# Sequence Changes in a Minibinder Against the Bud6 N-Terminal Domain

## The target and its site

The target was an N-terminal domain of an Aip3p/Bud6 protein from Boletales, a group of fungi. In budding yeast, Bud6 is an actin-binding protein that assists formins. The structures are models, and every outcome below is a computed shift in binding, not a measurement.

Target sequence: MQSRSGYLYTNGVRQHSLGYRPDVAAAVQNLLVSTKQIQESLQRWGAHQASEDQVSDCYVQFGAQFNATVEAFTYYNIDTSDISQVPSRLRNVLEDCLGEDPSPQALAEYMPDVRQLLYDLLQGIRAKQAAWRTASGRSGSSTVSSDSY

The site was formed mostly by target helices. One part held the apolar and aromatic residues V24, V28, F73, L122, I125 and W132. Around it lay L32, V33, K36 and Q39 on one side, R115, L118 and Y119 on another, and the basic residues R126, R133 and R138.

The binder was a 66-residue minibinder.

Starting sequence: SRKELKKEAKKLIKERGLEDFPPDLLAISVPFLPDTDEGEDLMEEYGEEEFEEVLEEIVEEAKAAA

Co-folded model of the target and the binder:
Amino acid sequence: MQSRSGYLYTNGVRQHSLGYRPDVAAAVQNLLVSTKQIQESLQRWGAHQASEDQVSDCYVQFGAQFNATVEAFTYYNIDTSDISQVPSRLRNVLEDCLGEDPSPQALAEYMPDVRQLLYDLLQGIRAKQAAWRTASGRSGSSTVSSDSY
Amino acid sequence: SRKELKKEAKKLIKERGLEDFPPDLLAISVPFLPDTDEGEDLMEEYGEEEFEEVLEEIVEEAKAAA
């Protein structure tokens, strides 16, 4: 019975799945907020108003929101292989940037690469929008309530 | 009216923290606004196509200003 102990039962996004449907729109909105926060934290770092650790914390939160978004897409059988490399590539750019002394020059060198990766991510997510709206907006879960009248 | 819709859309962009995005990121981000409660309200009142067109106008203005 308890063979499922490795499962994260308490995670509302995963396979517990009886009557619960992931909220893809909410996950995407939270991810969008995290992309803003990475940019802001890196800008503040370049201006000596935030530490390297504060930028790293924003990256960790981005990773969490990215994973939640991918899990939501996966639940609806929406392929995410096109965006799967974004977190690792973003980590590499941030590590290179943070290896420099904070300055406007360091930001000018690396912020374009950060923004390009975020653009690629959001473009990939936008391409999935019609699929998730169809799968999550009107398909399974709401039918039960209208059926039960 | 379309002018009223554009004011509300700019307000939503600001509330979502998008007003300071560079134009390219703004362009790819605004299509997510219809998925918010506020975006749904605007589409119900003014129409989905009108809302999407206004968002495109705002993006084009941002590109021109950059």

In the starting model, binder helix 2 did most of the work. Its F32 lay against V28, L32, L122, I125 and W132 of the target, I28 sat by Y119 and L122, and D35 paired with R133. The binder loop before this helix placed F21 on K36, and R16, in helix 1, bonded to Q29. Each design below changed two binder residues of the working design, the best found up to that point.

## D24->W + D35->W

Both swaps were in helix 2. Together they improved the modelled interface, and both were carried forward. D24 had rested on target Y119; W24 instead packed on Q39, R115 and L118 and hydrogen-bonded to Q39. D35 gave up its salt bridge with R133, while W35 covered V24, V28, F73, I125, Q129 and W132. The binder also shifted in its pose. A likely reason for the gain is that large aromatic side chains suit this largely apolar surface better than charged ones, though the two swaps were not separated.

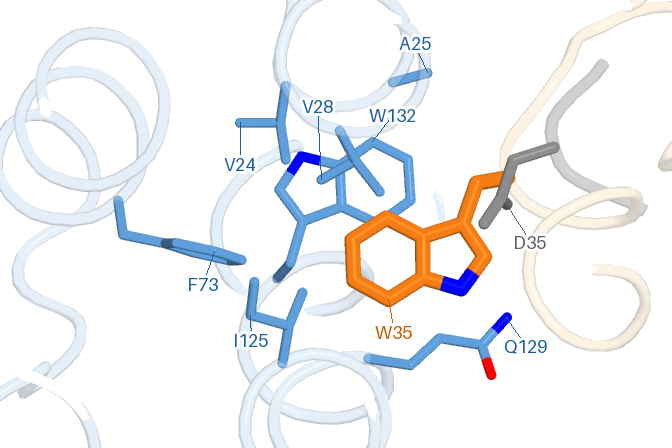
Binder D35->W, with the old side chain in gray, the new one in orange, and target residues including V28, F73, I125 and W132 in blue. Each close-up shows one of several predicted models, with close polar atoms joined by dashes; the text goes by what most predictions agree on, which may be fewer bonds.

## R16->A + P22->L

This design, changing helix 1 and the following loop, was predicted to weaken binding severely, so the working design stood. R16 had bonded to target Q29 through its backbone and packed against it; P22 only grazed Q39. The new model gave no reliable placement for the binder, so the replacement contacts cannot be read. Alanine offers much less side chain to lay against Q29, which may have contributed.

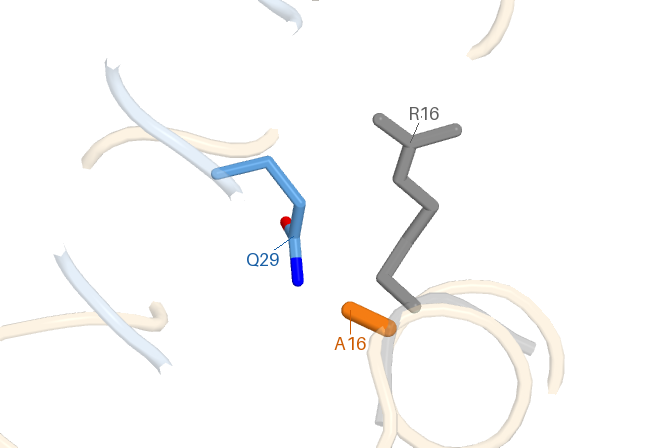
Binder R16->A laid onto the earlier design's pose, with target Q29.

## P22->A + L25->H

Here the modelled interface deteriorated, and neither swap was kept. In the loop, A22 had no steady contact with the target. In helix 2, L25 had packed on K36; H25 kept that contact, added T35 and formed a hydrogen bond to it. Meanwhile W24 lost its hydrogen bond to Q39. That loss may have mattered, but the contacts do not settle which swap was responsible.

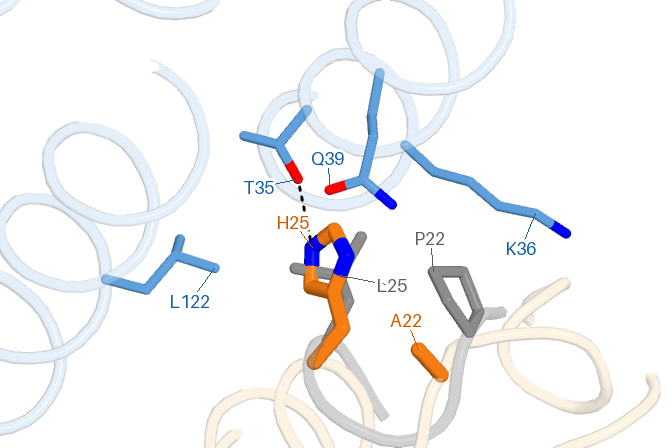
Binder L25->H and P22->A, with target T35, K36, Q39 and L122.

## F21->Y + I28->E

The pair was predicted to be strongly harmful and was dropped. Y21, in the loop, stayed on L32 and K36 and its side chain gained hydrogen bonds to the backbone of L32 and V33. In helix 2, E28 still touched Y119 and L122 and bonded to Q123. A plausible cost is the placing of glutamate's charge beside apolar L122, where isoleucine had been, but the pair leaves this untested.

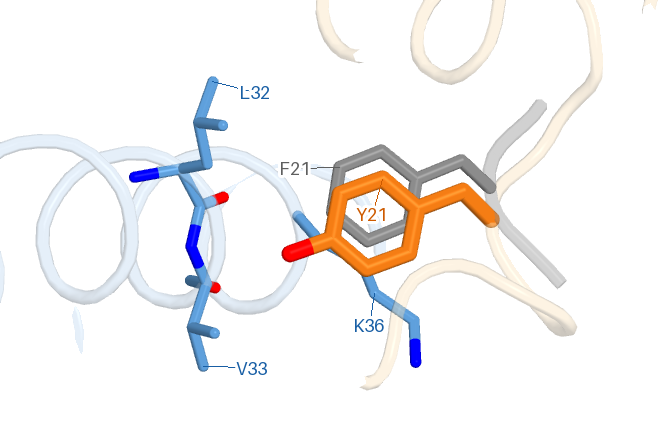
Binder F21->Y, with target L32, V33 and K36.

## F21->I + I28->A

A large predicted loss followed from this design, and the working design was retained. I21 kept K36 but let go of L32, while A28 still reached Y119 and L122 with a smaller side chain. Elsewhere, E52 gained a salt bridge with R126, but D37 lost its own with R138 and W24 its hydrogen bond to Q39. Both new side chains are smaller, so reduced apolar contact is a reasonable inference.

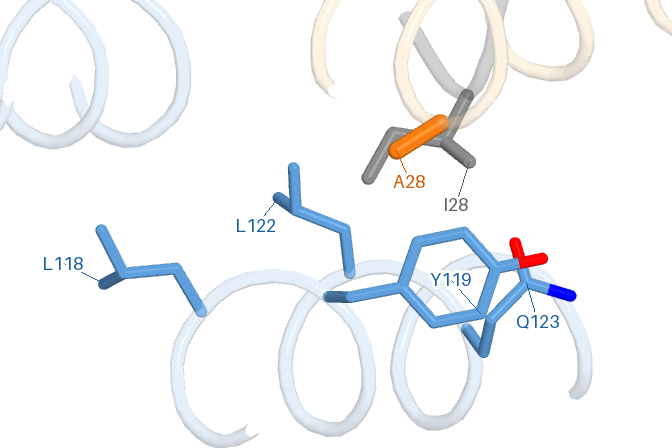
Binder I28->A, with target L118, Y119, L122 and Q123.

## F21->W + P31->T

The modelled interface worsened, though not drastically, and both swaps were left behind. W21 held L32 and K36 and added V33. T31, in helix 2, stayed on R126 and gained a backbone hydrogen bond to it. With old contacts kept and new ones added, the listed interactions do not explain the result.

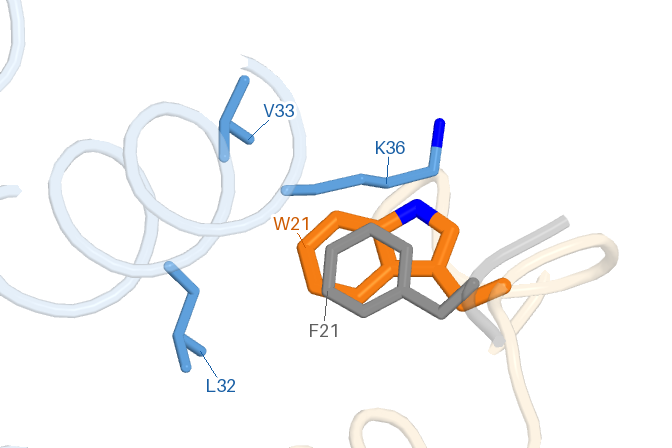
Binder F21->W, with target L32, V33 and K36.

## P22->Y + I28->Y

Putting tyrosine at both positions was predicted to weaken binding by a wide margin, and the design was set aside. P22 had made only slight contact with Q39, whereas I28 had packed on Y119 and L122. The model did not place the new binder with confidence. Tyrosine is bulkier and more polar than isoleucine, which may suit position 28 poorly, but no new contacts are available to test that.

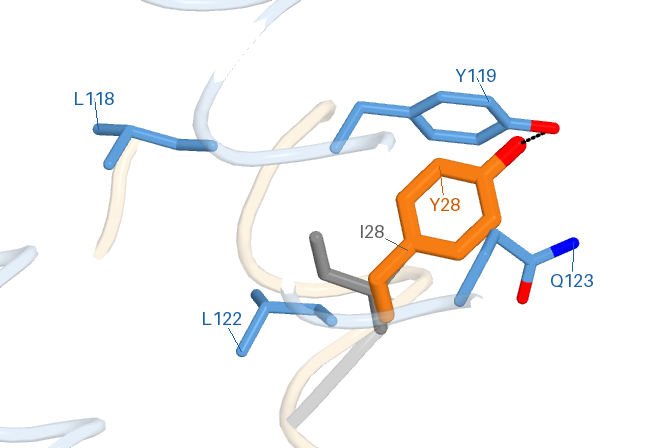
Binder I28->Y, with target L118, Y119, L122 and Q123.

## F21->M + S29->L

This design brought a severe predicted loss, and the working design was unchanged. F21 had lain on L32 and K36, and S29, in helix 2, also touched L32. No dependable pose emerged for the pair. Methionine lacks phenylalanine's aromatic ring and leucine is larger than serine; either difference could have counted.

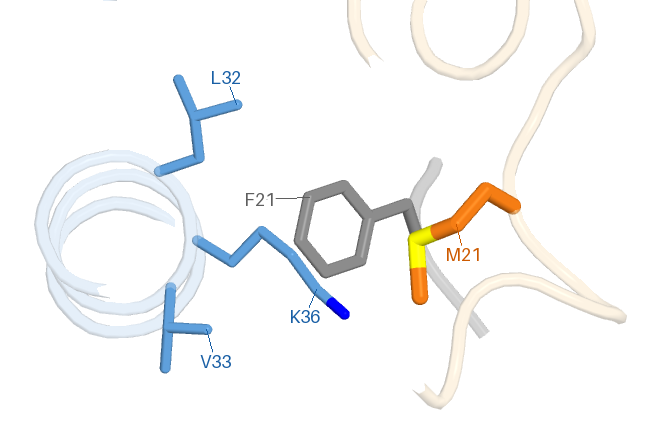
Binder F21->M, with target L32, V33 and K36.

## P34->R + W35->M

These neighbouring helix 2 swaps were predicted to be harmful, and neither was carried forward. P34 had sat at the fringe of Q129 and R133; R34 brought a positive charge close to R133, which is also positive. M35 held V24, V28, Q129 and W132 and added A25, but lost F73 and I125. Like-charge repulsion and the missing aromatic ring are both plausible causes, and the design cannot divide the blame.

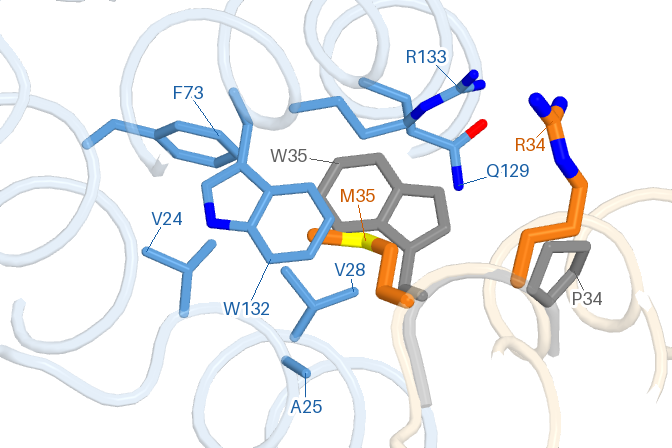
Binder W35->M and P34->R, with target residues including V28, F73, W132 and R133.

## L18->E + M43->W

The predicted outcome was a steep loss, so the working design remained in place. E18, in the loop, stayed at the edge of Q29 much as L18 had. In helix 3, W43 packed on R133, which M43 had only grazed. Against that gain, F21 lost L32 and W24 lost its hydrogen bond to Q39. The added charge at position 18 may have been unwelcome, but the contacts give no firm explanation.

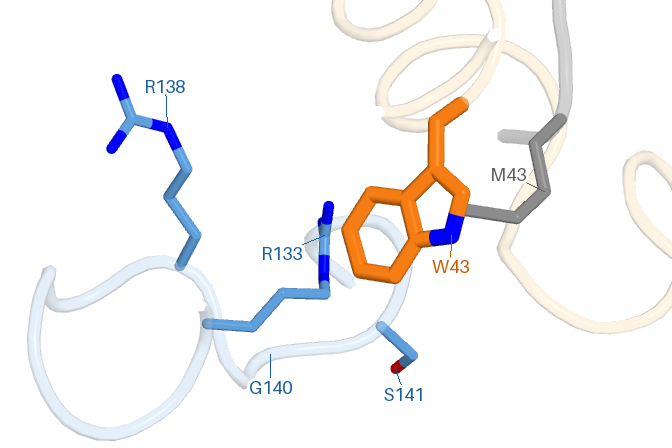
Binder M43->W, with target R133, R138, G140 and S141.

## R16->Y + E40->K

The modelled interface deteriorated sharply, and both swaps were discarded. Y16 moved from Q29 to V33, giving up the backbone hydrogen bond. In helix 3, E40 had formed salt bridges with R133 and R138; K40 formed neither and lay near A25. The pose shifted, and W24 lost its contact with Q39. Reversing the charge beside two arginines probably hurt, although Y16 could have contributed.

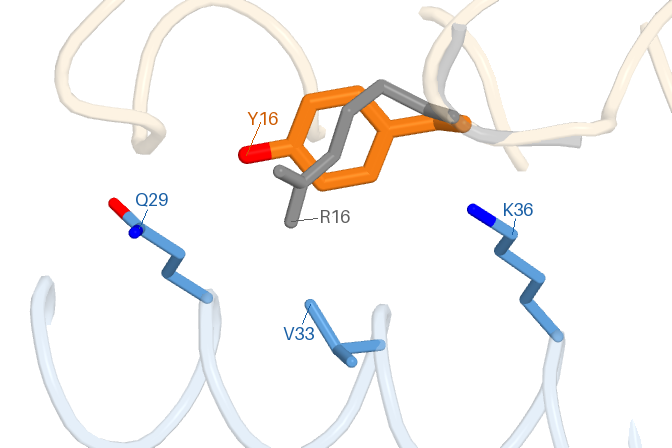
Binder R16->Y, with the old binder laid onto the new pose and target Q29, V33 and K36.

## L25->I + I28->V

Though conservative in chemistry, this helix 2 pair was predicted to be very harmful and was rejected. L25 had packed on K36, and I28 on Y119 and L122. The model gave no trustworthy position for their replacements. All four side chains are apolar, so polarity offers no explanation; the result stays unexplained.

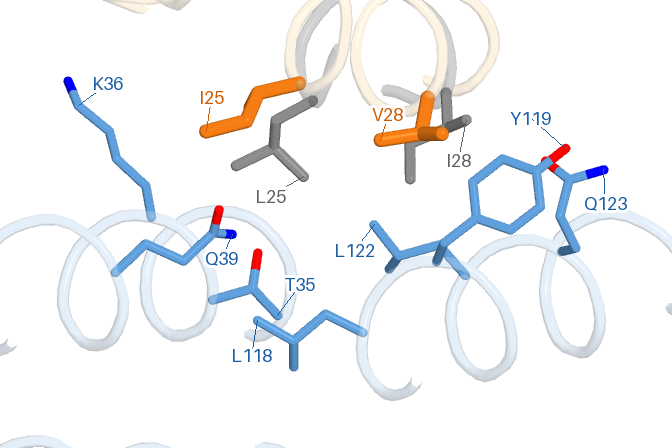
Binder I28->V and L25->I, with target residues including K36, L118, Y119 and L122.

## R16->K + S29->L

A large predicted loss left the working design as it was. K16 preserved the positive charge of R16, which had met Q29, while L29 replaced a small polar residue lying on L32. The binder could not be placed reliably. Keeping the charge at position 16 was evidently not sufficient in this pair, but the missing pose hides the cause.

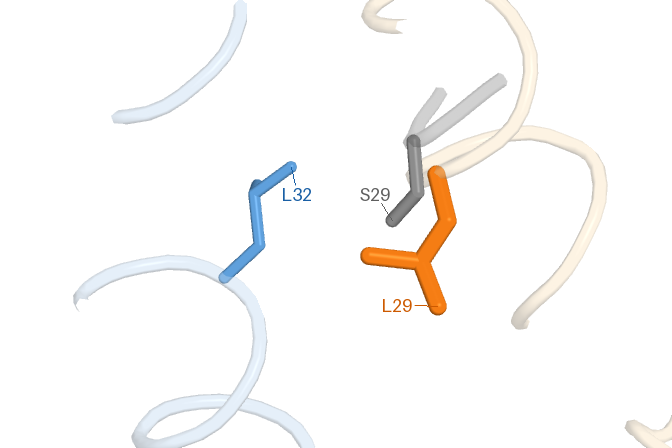
Binder S29->L, with target L32.

## L25->Y + I28->M

This design was predicted to weaken binding greatly, and neither swap was retained. Y25 kept K36 and added L32. M28 held L122 but exchanged Y119 for L118. As the pose shifted, R16 lost its backbone hydrogen bond to Q29, F21 lost L32 and W24 lost its bond to Q39. These losses nearby may outweigh the local gains.

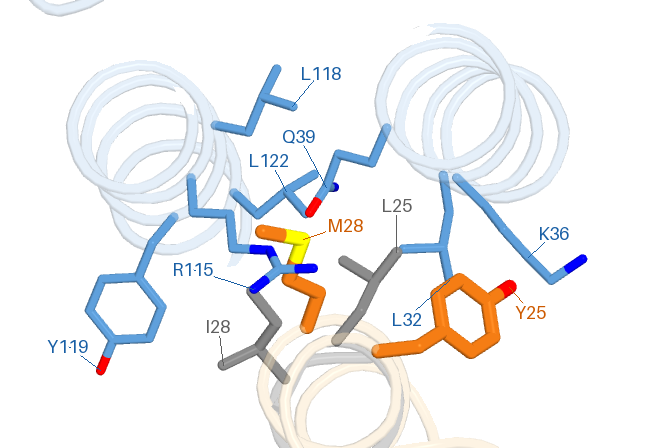
Binder I28->M and L25->Y, with target residues including L32, K36, L118, Y119 and L122.

## D20->P + P34->V

The pair was predicted to be markedly harmful, and it was not adopted. D20, in the loop, had come only near K36, and P34, in helix 2, near Q129 and R133. Neither was a major contact, and the new model had no confident placement. Proline restricts the backbone, so P20 may have disturbed the loop, but that is only a possibility.

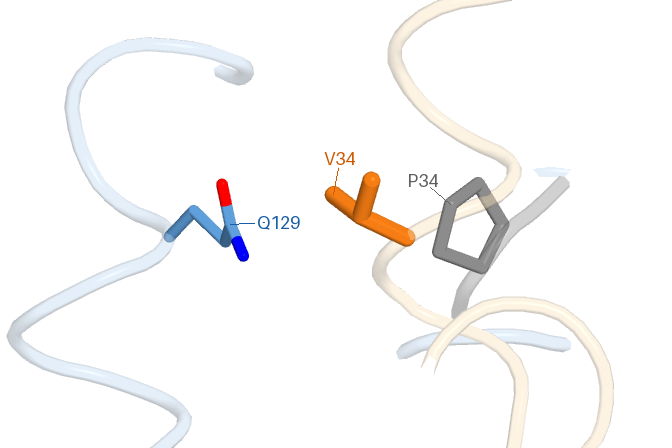
Binder P34->V, with target Q129.

## W24->T + D37->Q

Binding was predicted to weaken by a large amount, so W24 and D37 both stayed. W24 had packed on Q39, R115 and L118 and bonded to Q39; D37, in helix 3, had a salt bridge with R138. The new pose was too uncertain to interpret. Threonine is far smaller than tryptophan, and neutral glutamine cannot form a salt bridge, so either swap could have been costly.

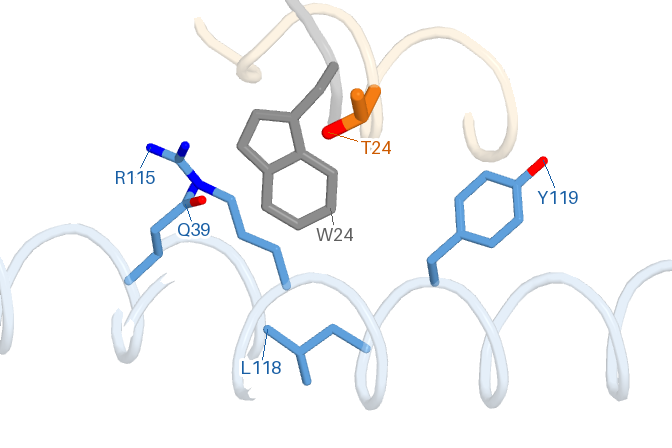
Binder W24->T, with target Q39, R115, L118 and Y119.

## F32->W + E40->I

The modelled interface declined steeply, and the working design was kept. W32 took up A25, Q29, F73, Q129 and W132, but left L32, L122 and R126. I40 had no lasting contact in place of E40's salt bridges with R133 and R138. The pose moved, and W24 lost Q39. Removing a negative charge near two arginines is one plausible cost, while the larger ring at 32 may be another.

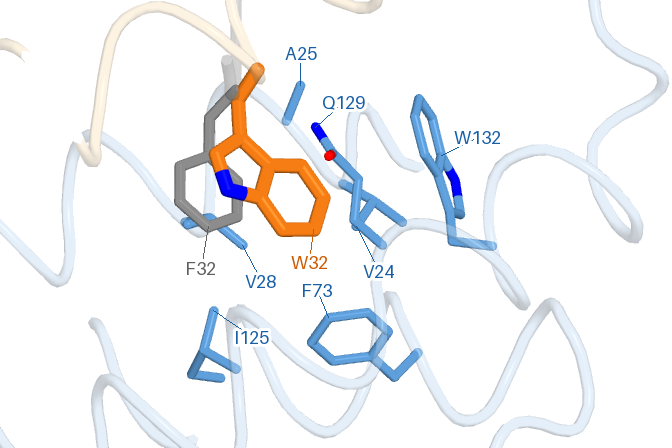
Binder F32->W, with the old binder laid onto the new pose and target residues including V28, F73, I125 and W132.

## F21->Y + W35->Y

This design was predicted to be severely detrimental, and both swaps were abandoned. F21 had packed on L32 and K36, and W35 on V24, V28, F73, I125, Q129 and W132. No secure pose was obtained. Tyrosine is aromatic but smaller than tryptophan and carries a hydroxyl group, so it may cover the apolar patch less well.

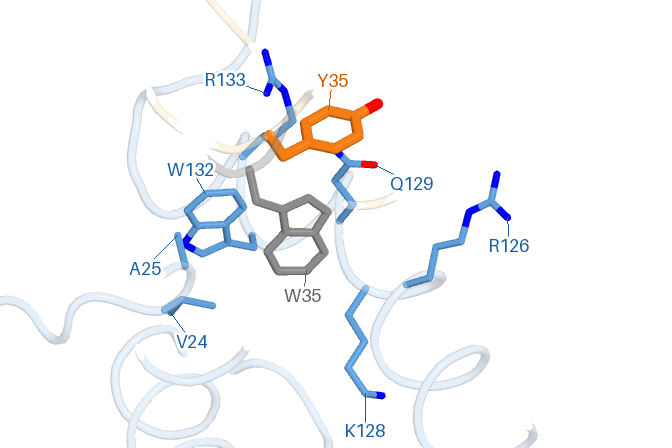
Binder W35->Y laid onto the earlier design's pose, with target residues including V24, Q129, W132 and R133.

## R16->Q + E40->N

Here the predicted change was a gain, and both swaps entered the working design. Q16 kept the backbone hydrogen bond to Q29, though the side chain no longer packed there. N40 gave up the salt bridges with R133 and R138 and only skimmed R133. The contacts do not account for the improvement; they suggest only that neither original charge was essential when the two were replaced together.

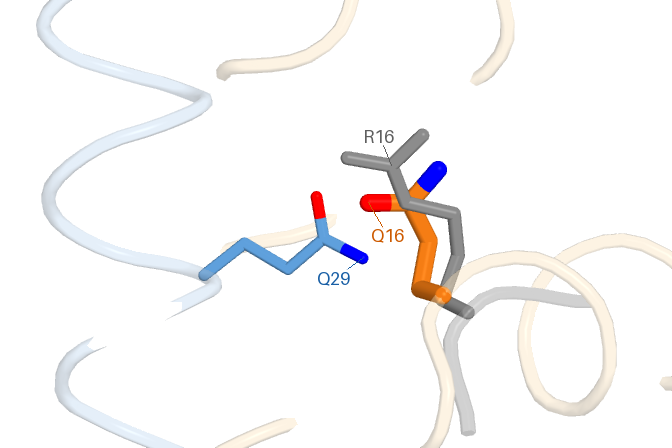
Binder R16->Q, with target Q29.

## The final design

The best design overall carried R16->Q, D24->W, D35->W and E40->N, and its predicted gain over the start was large.

Final sequence: SRKELKKEAKKLIKEQGLEDFPPWLLAISVPFLPWTDEGNDLMEEYGEEEFEEVLEEIVEEAKAAA

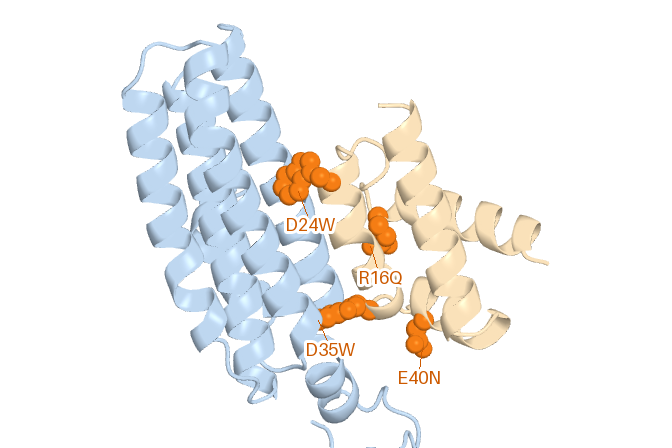
The whole final complex, with the target in pale blue, the binder in pale orange, and the side chains that differ from the start as orange spheres.

## What this target wants from a binder

The predictions favored a helix 2 that presents broad apolar and aromatic side chains. Position 35 was the clearest case: tryptophan covered V24, V28, F73, I125 and W132, and the designs with methionine or tyrosine there fared worse, though each carried a second swap. Tryptophan at 24 reached Q39, R115 and L118, and the design that replaced it with threonine lost heavily. Phenylalanine at 32 bridged L32, L122 and I125, and the one tryptophan tried there came in a poor pair.

Around that core, the predictions favored keeping F21 against L32 and K36, L25 on K36, and I28 against Y119 and L122. No replacement at these positions appeared in an improved design, even when it added contacts. Small S29 also seemed preferable to leucine beside L32.

Charge needed more care. D37 kept its salt bridge with R138 in the final model, whereas R34 near R133 and K40 near R133 and R138 both appeared in losing pairs, so added positive charge there is best avoided. A negative charge at 40 was not indispensable, since asparagine appeared in the final design. At 16, glutamine with its backbone bond to Q29 was favored in that same pair, while alanine, tyrosine and lysine belonged to designs that lost. Because every design changed two residues at once, these preferences are guides for single-swap tests, not settled rules.